# Nanobody substitutions against a phage-related protein

The target is a phage-related protein, and the sequence used here may represent just one of its domains.

Target sequence: MKMPKPVEFRGSALDDLRSFPSDARREAGHQIDQVQNGHEPADWKPMPTVGKGVREIRIRDAGDAFRVIYVAKLGDTVYILHCFQKKTQKTAKGDLHLAEQRYRDLLKELGR

The site combines an N-terminal loop (Met3 to Pro6), a short strand (Val7 to Phe9) and helical surfaces between Leu14 and Asn37. The binder is a nanobody that meets this site mainly through its CDR3 loop.

Starting nanobody: QVQLQESGGGLVAAGGSLRLSCAASGNISSLDVAGWYRQAPGKERELVASISRSGSAYYADSVKGRFTISRDNAKNTVYLAMASLKPEDTAVYYCAATHDLGFILISTNEGFYEYWGQGTQVTVSS

Structure prediction before any mutation:
Amino acid sequence: MKMPKPVEFRGSALDDLRSFPSDARREAGHQIDQVQNGHEPADWKPMPTVGKGVREIRIRDAGDAFRVIYVAKLGDTVYILHCFQKKTQKTAKGDLHLAEQRYRDLLKELGR
Amino acid sequence: QVQLQESGGGLVAAGGSLRLSCAASGNISSLDVAGWYRQAPGKERELVASISRSGSAYYADSVKGRFTISRDNAKNTVYLAMASLKPEDTAVYYCAATHDLGFILISTNEGFYEYWGQGTQVTVSS
Repeated sequence: MKMPKPVEFRGSALDDLRSFPSDARREAGHQIDQVQNGHEPADWKPMPTVGKGVREIRIRDAGDAFRVIYVAKLGDTVYILHCFQKKTQKTAKGDLHLAEQRYRDLLKELGR
Repeated sequence: QVQLQESGGGLVAAGGSLRLSCAASGNISSLDVAGWYRQAPGKERELVASISRSGSAYYADSVKGRFTISRDNAKNTVYLAMASLKPEDTAVYYCAATHDLGFILISTNEGFYEYWGQGTQVTVSS
């Protein structure tokens, strides 16, 4: 019987997720639950510019786009690096930099 | 407005058993995720077990096979059955819960949990 991986929110990512509109927040929770249980989110893409194994969960709510950047292959934990609303078709430079910074800090903490 | 109250702690000999209870009261109809943390003297608080509203459970490696988390949704109560207790299980045990993310079962972030109990002491003598 396979046990789910725990989730760890990095930096302000939990607060940022909680700031999503209610339906987007609940959908993000559902998709993170899928990842905890070893499944892929319903809609995701790789984010190699942030780091190896990093993915972006893609959520739409009432025409707005929301994103959850995570990595699940660094051990027994799913790490949520950044949660944000995508204001344009391109991910803002600040959001990519924040996710990358948190990824590098995480690797340092894990001794990798 | 929501309060969690632990009970069932105490002194027990190594190899013994205890059952902790965590009852939620106040202005909330149900909890999405609940869990037990523990903090031994001089140590950081650590997640011991958690359980979702649907009954899916996670256990820390140190307690797997010895501890069982369960819940009674009608009573808004979460239980931790502890068996084969060891001196290293000695700690203050805290119940924690949240209701705002739906299906997420397990988080190691203490801030994930919106409500916390006062703690109940478990002491396992050798």

Residues are numbered sequentially along each chain, without an antibody numbering scheme. All structures and binding effects are computed rather than measured, so they may be mistaken. Every substitution is in the binder, and each mutant is built from and compared with the baseline, the best design up to that point.

## Thr108→Arg

Problem: What does Thr108→Arg do in CDR3?

Solution: Predicted binding is essentially unchanged, and the baseline stays. Like threonine, arginine rests on the target's Pro6 and shares backbone hydrogen bonding with Val7. It adds a salt bridge to the target's Asp76 and a hydrogen bond to Thr77, without evident benefit.

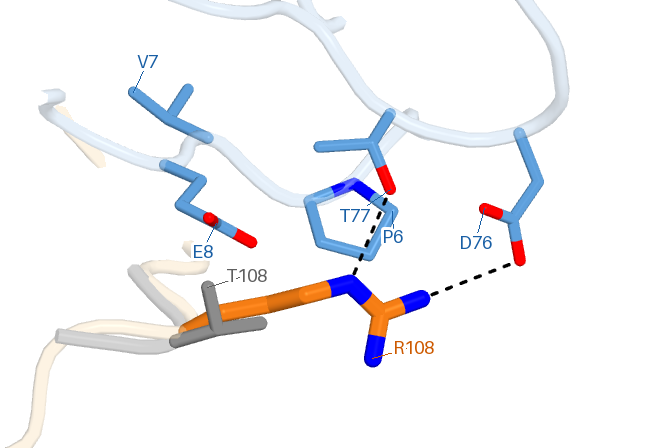
Thr108→Arg near Pro6, Val7, Asp76 and Thr77, with the old side chain gray, the new one orange and target residues blue. Dashes in these pictures mark polar contacts in a single prediction; the discussion ignores those that don't recur across predictions.

## Ile104→Asn/Asn109→Ile

Problem: How does CDR3 respond to Ile104→Asn/Asn109→Ile?

Solution: The modelled interface deteriorates. Asn104 gives up isoleucine's packing on the target's Gly29 and Ile32. Ile109 still touches the target's Glu8, but its side chain cannot make asparagine's hydrogen bond to the Phe9 backbone. Either change could be responsible.

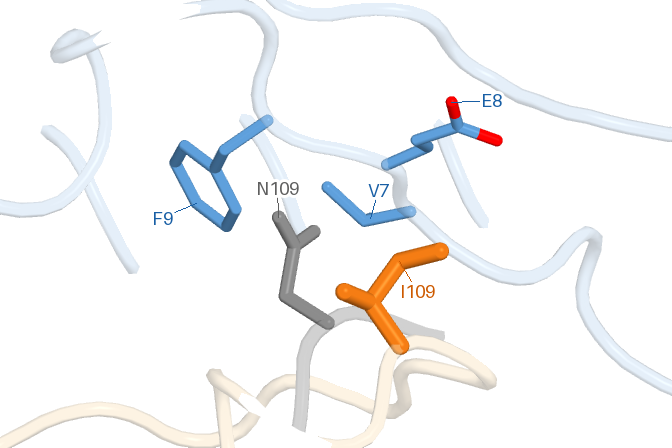
Asn109→Ile beside the target's Val7, Glu8 and Phe9.

## Thr108→Gly

Problem: What follows when Thr108→Gly removes a side chain?

Solution: The mutant is less likely to bind, by the model. Threonine's contacts with the target's Pro6 and Val7 vanish, and neighboring Asn109 stops packing on the target strand. Glycine's flexibility may loosen this stretch.

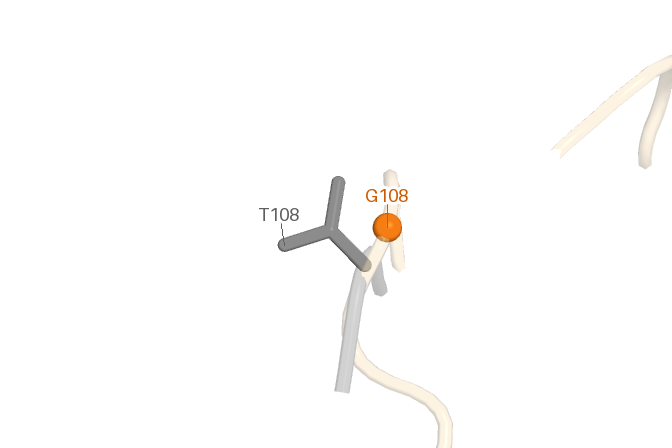
Thr108→Gly, with the old binder laid onto the new pose and no target residue close enough to draw.

## Leu101→Ala/Ile106→Met

Problem: What is the effect of Leu101→Ala/Ile106→Met in CDR3?

Solution: The pair is predicted to diminish binding sharply. In the baseline, Leu101 lies against the target's Leu17 and Arg25, and Ile106 against Pro4 and Pro6. The mutant cannot be placed reliably on the target, so its contacts offer no explanation.

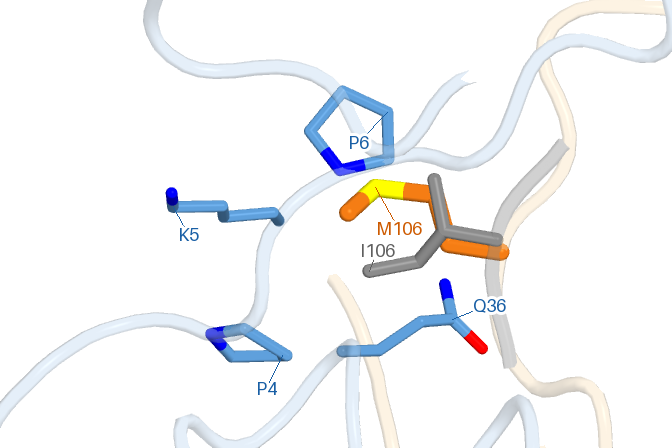
Ile106→Met near the target's Pro4, Lys5, Pro6 and Gln36.

## Leu105→His/Phe112→His

Problem: How do the more polar side chains of Leu105→His/Phe112→His fare?

Solution: Predicted binding weakens. Leu105's backbone bond to the target's Gln36 and Phe112's packing on Leu14 give way to glancing contacts. The binder's Ile106 and Ser107 also lose their hydrogen bonds to the target's Val7, suggesting that the loop is dislodged.

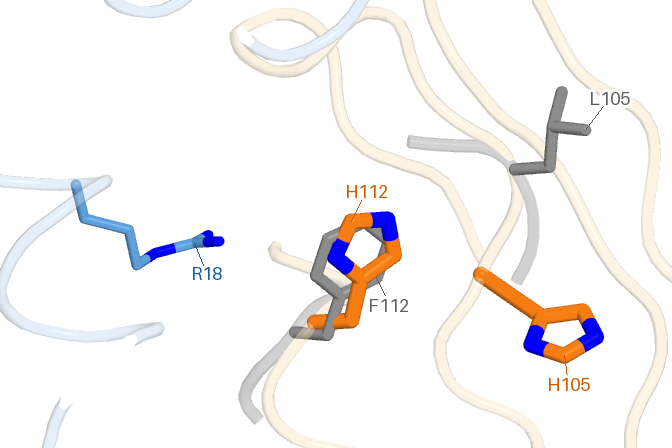
Leu105→His/Phe112→His with the target's Arg18, the old binder laid onto the new pose.

## Ile104→Ser

Problem: What happens when Ile104→Ser shrinks a CDR3 side chain?

Solution: The modelled interface improves, and this mutant becomes the baseline. Isoleucine packs on the target's Gly29 and Ile32, whereas serine merely grazes Asp33. The binder's Phe103 now reaches the target's Leu17, and Leu101 trades packing on Arg25 for a backbone hydrogen bond to it. A smaller residue may let the loop settle better, even though the binder's Asp100 loses its salt bridge to the target's Arg18.

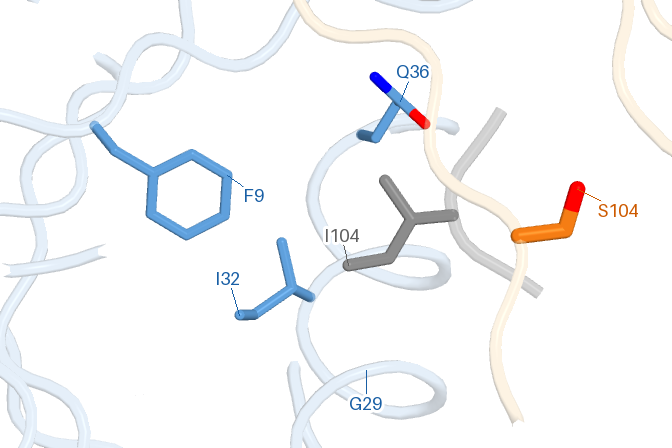
Ile104→Ser among the target's Phe9, Gly29, Ile32 and Gln36.

## Ser107→Thr

Problem: What does the extra methyl group of Ser107→Thr do?

Solution: It is predicted to diminish binding. Threonine keeps serine's hydrogen bond to the target's Val7 backbone and adds packing there. However, the binder's Ile106 leaves the target's Pro6, and Thr108 loses a hydrogen bond to Val7. The branched side chain may displace its neighbors.

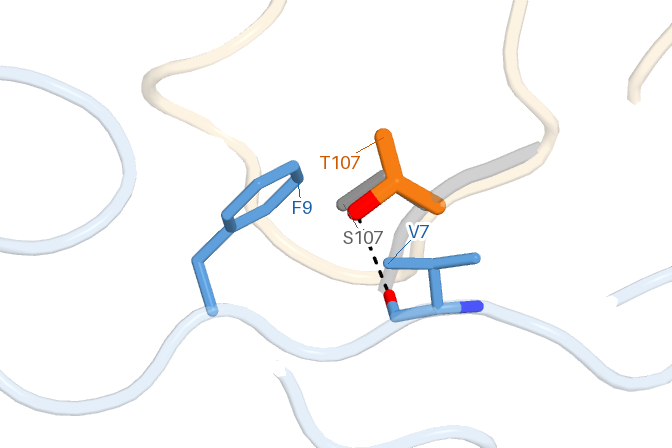
Ser107→Thr beside the target's Val7 and Phe9.

## Tyr58→Trp

Problem: How does Tyr58→Trp play out in CDR2?

Solution: It is predicted to boost binding and is carried forward. Both rings lie on the target's Met3 and Pro6, and the broader indole probably covers this nonpolar patch more fully. Elsewhere, the binder's Leu101 gains packing on the target's Arg18, while Thr108 sheds a hydrogen bond to Val7.

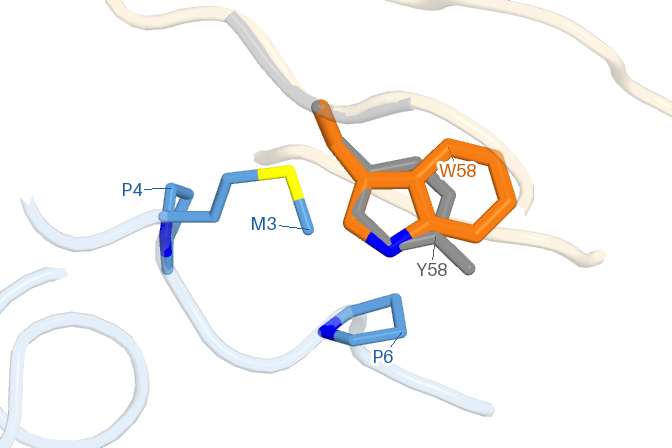
Tyr58→Trp next to the target's Met3, Pro4 and Pro6.

## Gly102→Tyr/Ile106→Gln

Problem: Where does Gly102→Tyr/Ile106→Gln leave the design?

Solution: By the model, it is far less likely to bind. Baseline Gly102 only brushes the target's Arg26, while Ile106 rests on Pro6 and bonds through its backbone to Val7 and Gln36. No dependable binding position emerges for the mutant, leaving the cause unresolved.

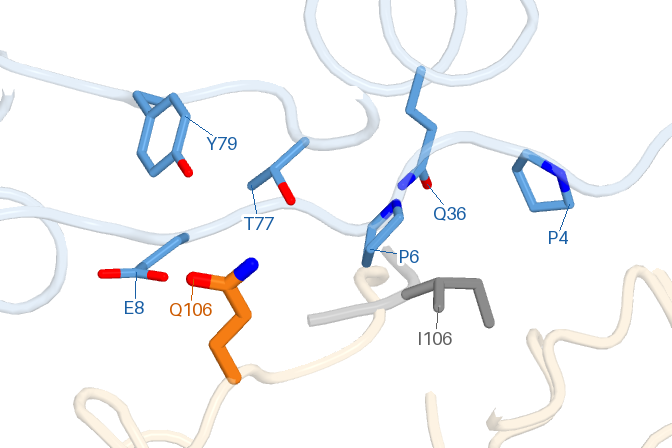
Ile106→Gln near the target's Pro4, Pro6 and Gln36, with the mutant laid onto the earlier design's pose.

## Tyr59→Phe

Problem: What comes of removing a CDR2 hydroxyl with Tyr59→Phe?

Solution: The modelled interface holds steady, and tyrosine stays. Either ring packs on the target's Met3, so the hydroxyl appears dispensable.

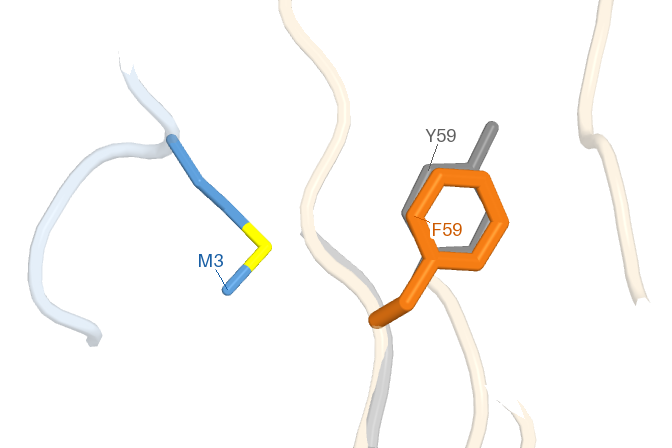
Tyr59→Phe beside the target's Met3.

## Ser104→Asn/Ile106→Phe

Problem: What results from the larger side chains of Ser104→Asn/Ile106→Phe?

Solution: The modelled interface deteriorates badly. Asn104, like serine, only skims the target's Asp33 and Gln36. Phe106 keeps the backbone bonds but packs on the target's Pro4 instead of Pro6. The binder's Phe112 also leaves the target's Phe9. Added bulk may shift the loop, though neither substitution is tested alone.

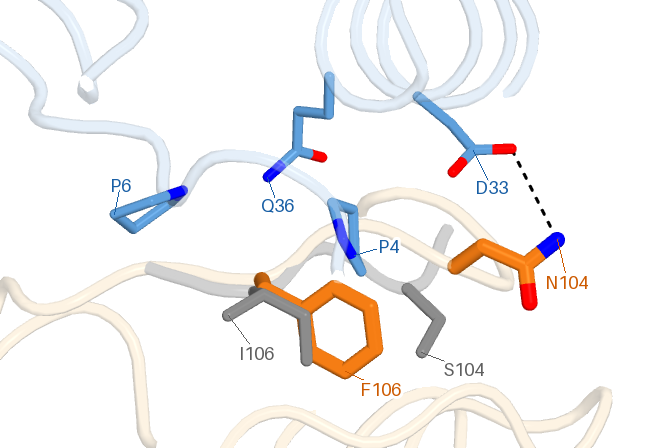
Ser104→Asn/Ile106→Phe near the target's Pro4, Pro6, Asp33 and Gln36.

## Leu105→Gln

Problem: How does an amide fare in CDR3 with Leu105→Gln?

Solution: Predicted binding drops steeply. Baseline leucine sits against the target's Phe9, Ile32 and Asp33, but glutamine keeps only Asp33. Farther away, the binder's Trp58 and Lys64 lose the target's Met3. A polar group seems poorly suited to this largely hydrophobic spot.

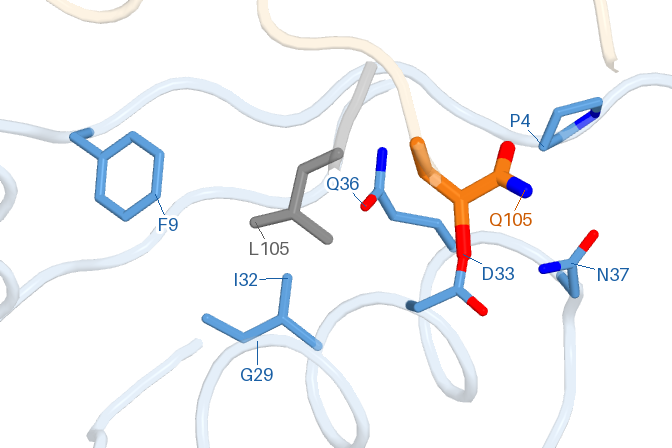
Leu105→Gln among the target's Phe9, Ile32, Asp33 and Gln36.

## Leu105→Trp

Problem: And what about a large aromatic ring, Leu105→Trp?

Solution: This mutant is much less likely to bind, by the model. Tryptophan retains the target's Phe9 and Ile32 and spreads to Val7, Leu17 and Gly29. Yet the binder's Leu101 loses the target's Arg18 and Arg25, and Ile106 loses Pro6. The ring probably wins its contacts by pushing the surrounding loop aside.

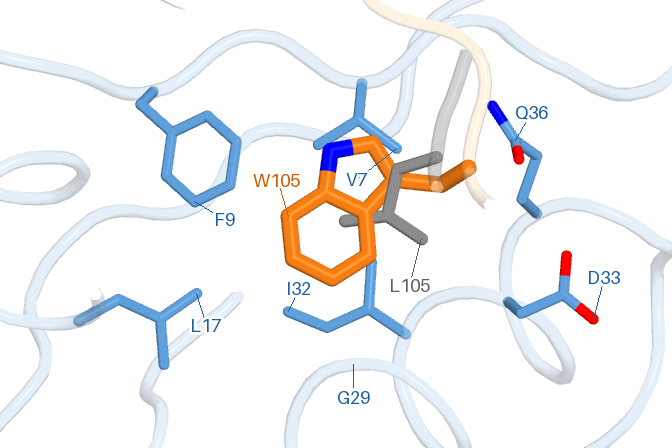
Leu105→Trp among the target's Val7, Phe9, Leu17, Gly29 and Ile32.

## Ala57→Thr/Leu101→Glu

Problem: What does Ala57→Thr/Leu101→Glu do across CDR2 and CDR3?

Solution: Predicted binding hardly moves, so neither is kept. Position 57 remains in faint contact with the target's Met3 and Pro4. Glu101 loses leucine's packing on the target's Arg18 and backbone bond to Arg25, and forms no salt bridge despite the nearby arginines.

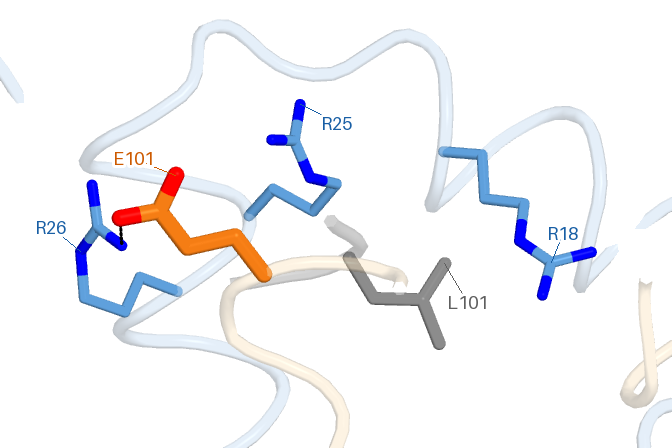
Leu101→Glu near the target's Arg18, Arg25 and Arg26.

## Ala57→Phe/Gly111→Trp

Problem: How are the added rings of Ala57→Phe/Gly111→Trp received?

Solution: The modelled interface deteriorates. Phe57 turns a faint contact with the target's Met3 into packing. Trp111 reaches the target's Leu14 but loses glycine's backbone bond to Arg18. The loop may favor glycine's flexibility, although the pair cannot be disentangled.

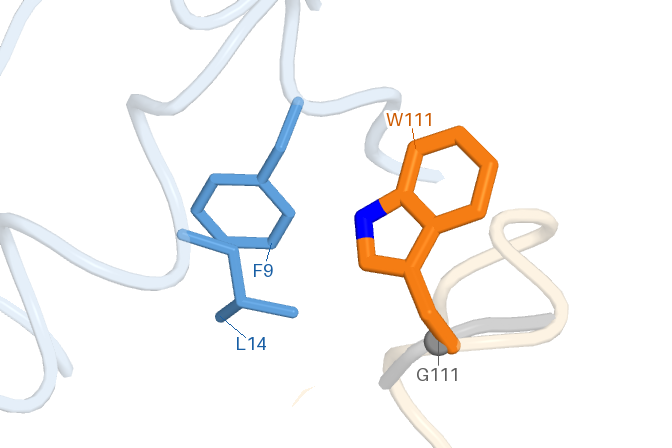
Gly111→Trp beside the target's Phe9 and Leu14.

## Gly102→Ile/Gly111→Lys

Problem: What happens when Gly102→Ile/Gly111→Lys gives CDR3's glycines side chains?

Solution: The pair is predicted to diminish binding greatly. Ile102 gains packing on the target's Leu17, and Lys111 adds a salt bridge to Asp15 while keeping the backbone bond to Arg18. The binder's Leu101 loses the target's Arg18 and Arg25. One or both glycines may permit a loop shape that other residues strain.

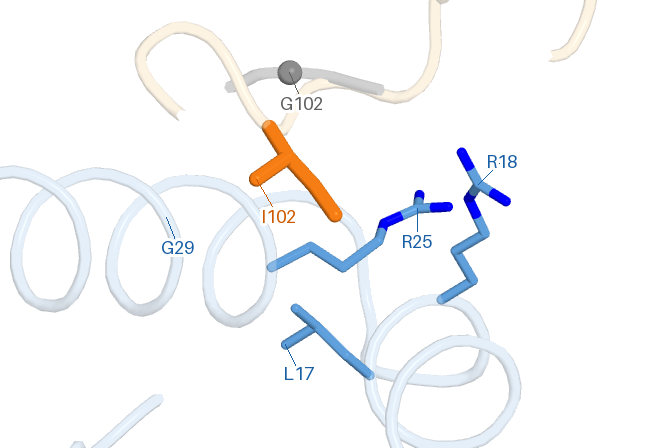
Gly102→Ile near the target's Leu17, Arg18, Arg25 and Gly29.

## Thr108→Ser

Problem: What is the effect of trimming a methyl group with Thr108→Ser?

Solution: Predicted binding falls heavily. Serine keeps the backbone pairing with the target's Val7 but no longer packs on Pro6. Glycine also loses that packing, whereas the tolerated arginine keeps it, suggesting that position 108 needs enough carbon to cover the proline.

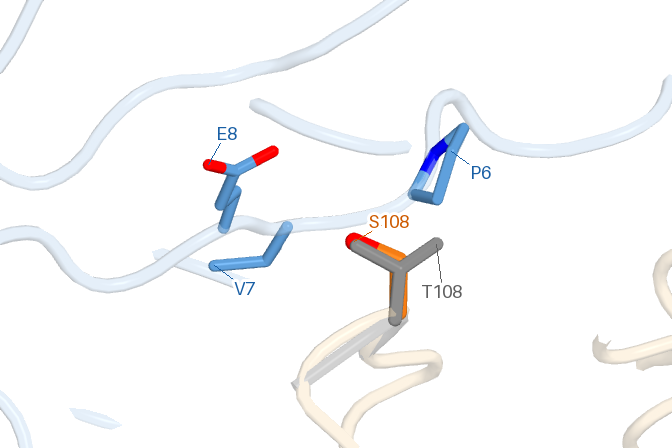
Thr108→Ser beside the target's Pro6, Val7 and Glu8.

## Leu101→Ile

Problem: How does the isomer swap Leu101→Ile turn out?

Solution: The mutant is about as likely to bind, by the model, and leucine remains. Isoleucine preserves the backbone bond to the target's Arg25 but loses packing on Arg18, which therefore seems to contribute little.

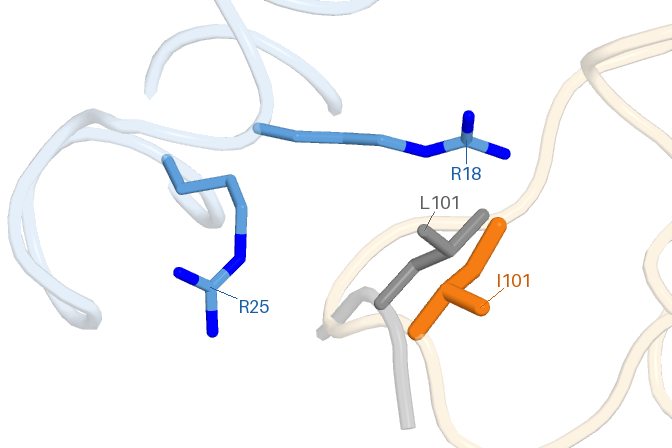
Leu101→Ile near the target's Arg18 and Arg25.

## Val33→Thr/Asn109→Gln

Problem: What does Val33→Thr/Asn109→Gln do across CDR1 and CDR3?

Solution: The modelled interface improves, and both substitutions are kept. Position 33 has no lasting target contact before or after. Gln109, like asparagine, packs on the target's Glu8 and Phe9 and bonds to the Phe9 backbone. The binder's Glu114 gains a salt bridge to the target's Arg18 and Ser107 packs on Val7, while Thr108 and Gly111 lose backbone bonds. The longer amide may reseat the loop, but neither substitution can be credited alone.

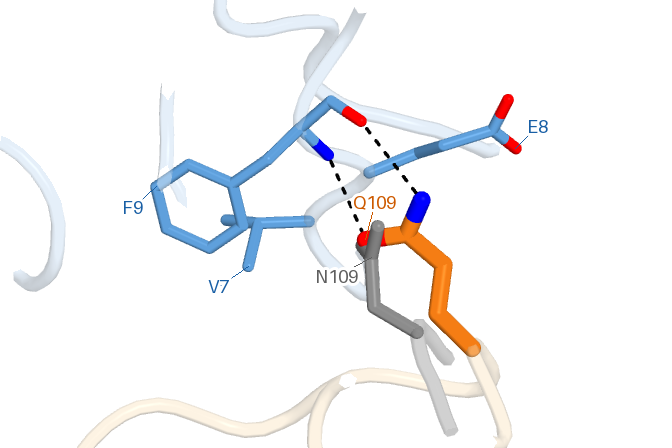
Asn109→Gln beside the target's Val7, Glu8 and Phe9.

## The resulting design

The best design carries Val33→Thr/Tyr58→Trp/Ile104→Ser/Asn109→Gln. It is predicted to bind far better than the starting nanobody, and its interface is modelled with confidence.

Final nanobody: QVQLQESGGGLVAAGGSLRLSCAASGNISSLDTAGWYRQAPGKERELVASISRSGSAWYADSVKGRFTISRDNAKNTVYLAMASLKPEDTAVYYCAATHDLGFSLISTQEGFYEYWGQGTQVTVSS

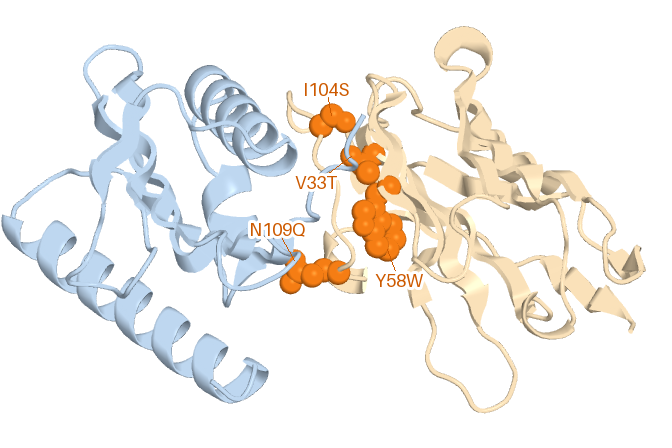
The whole final complex, with the target pale blue, the binder pale orange and side chains that differ from the start as orange spheres.

## What this target wants

Along the target's strand, the predictions favor a close-fitting CDR3. Binder Ile106 pairs its backbone with the target's Val7, small Ser107 hydrogen bonds there too, Thr108 covers Pro6, and an amide at 109 bonds to the Phe9 backbone.

Against the helices, they favor a medium-sized hydrophobic leucine at binder position 105, with a small serine at 104. Binder Phe103 and Phe112 supply aromatic packing on the target's Leu17 and Leu14, and Glu114 meets the charge of Arg18. In CDR2, tryptophan is preferred at 58, over the target's Met3 and Pro6. Binder positions 59 and 101 allow some variation.

The predictions argue against polar or oversized residues at 105, branching at 107 and trimming at 108. Replacing Ile106, Gly102 or Gly111 also looks risky, although these are only ever changed in pairs. Extra salt bridges or packing bring no assured predicted gain, especially when neighboring loop residues lose their hold.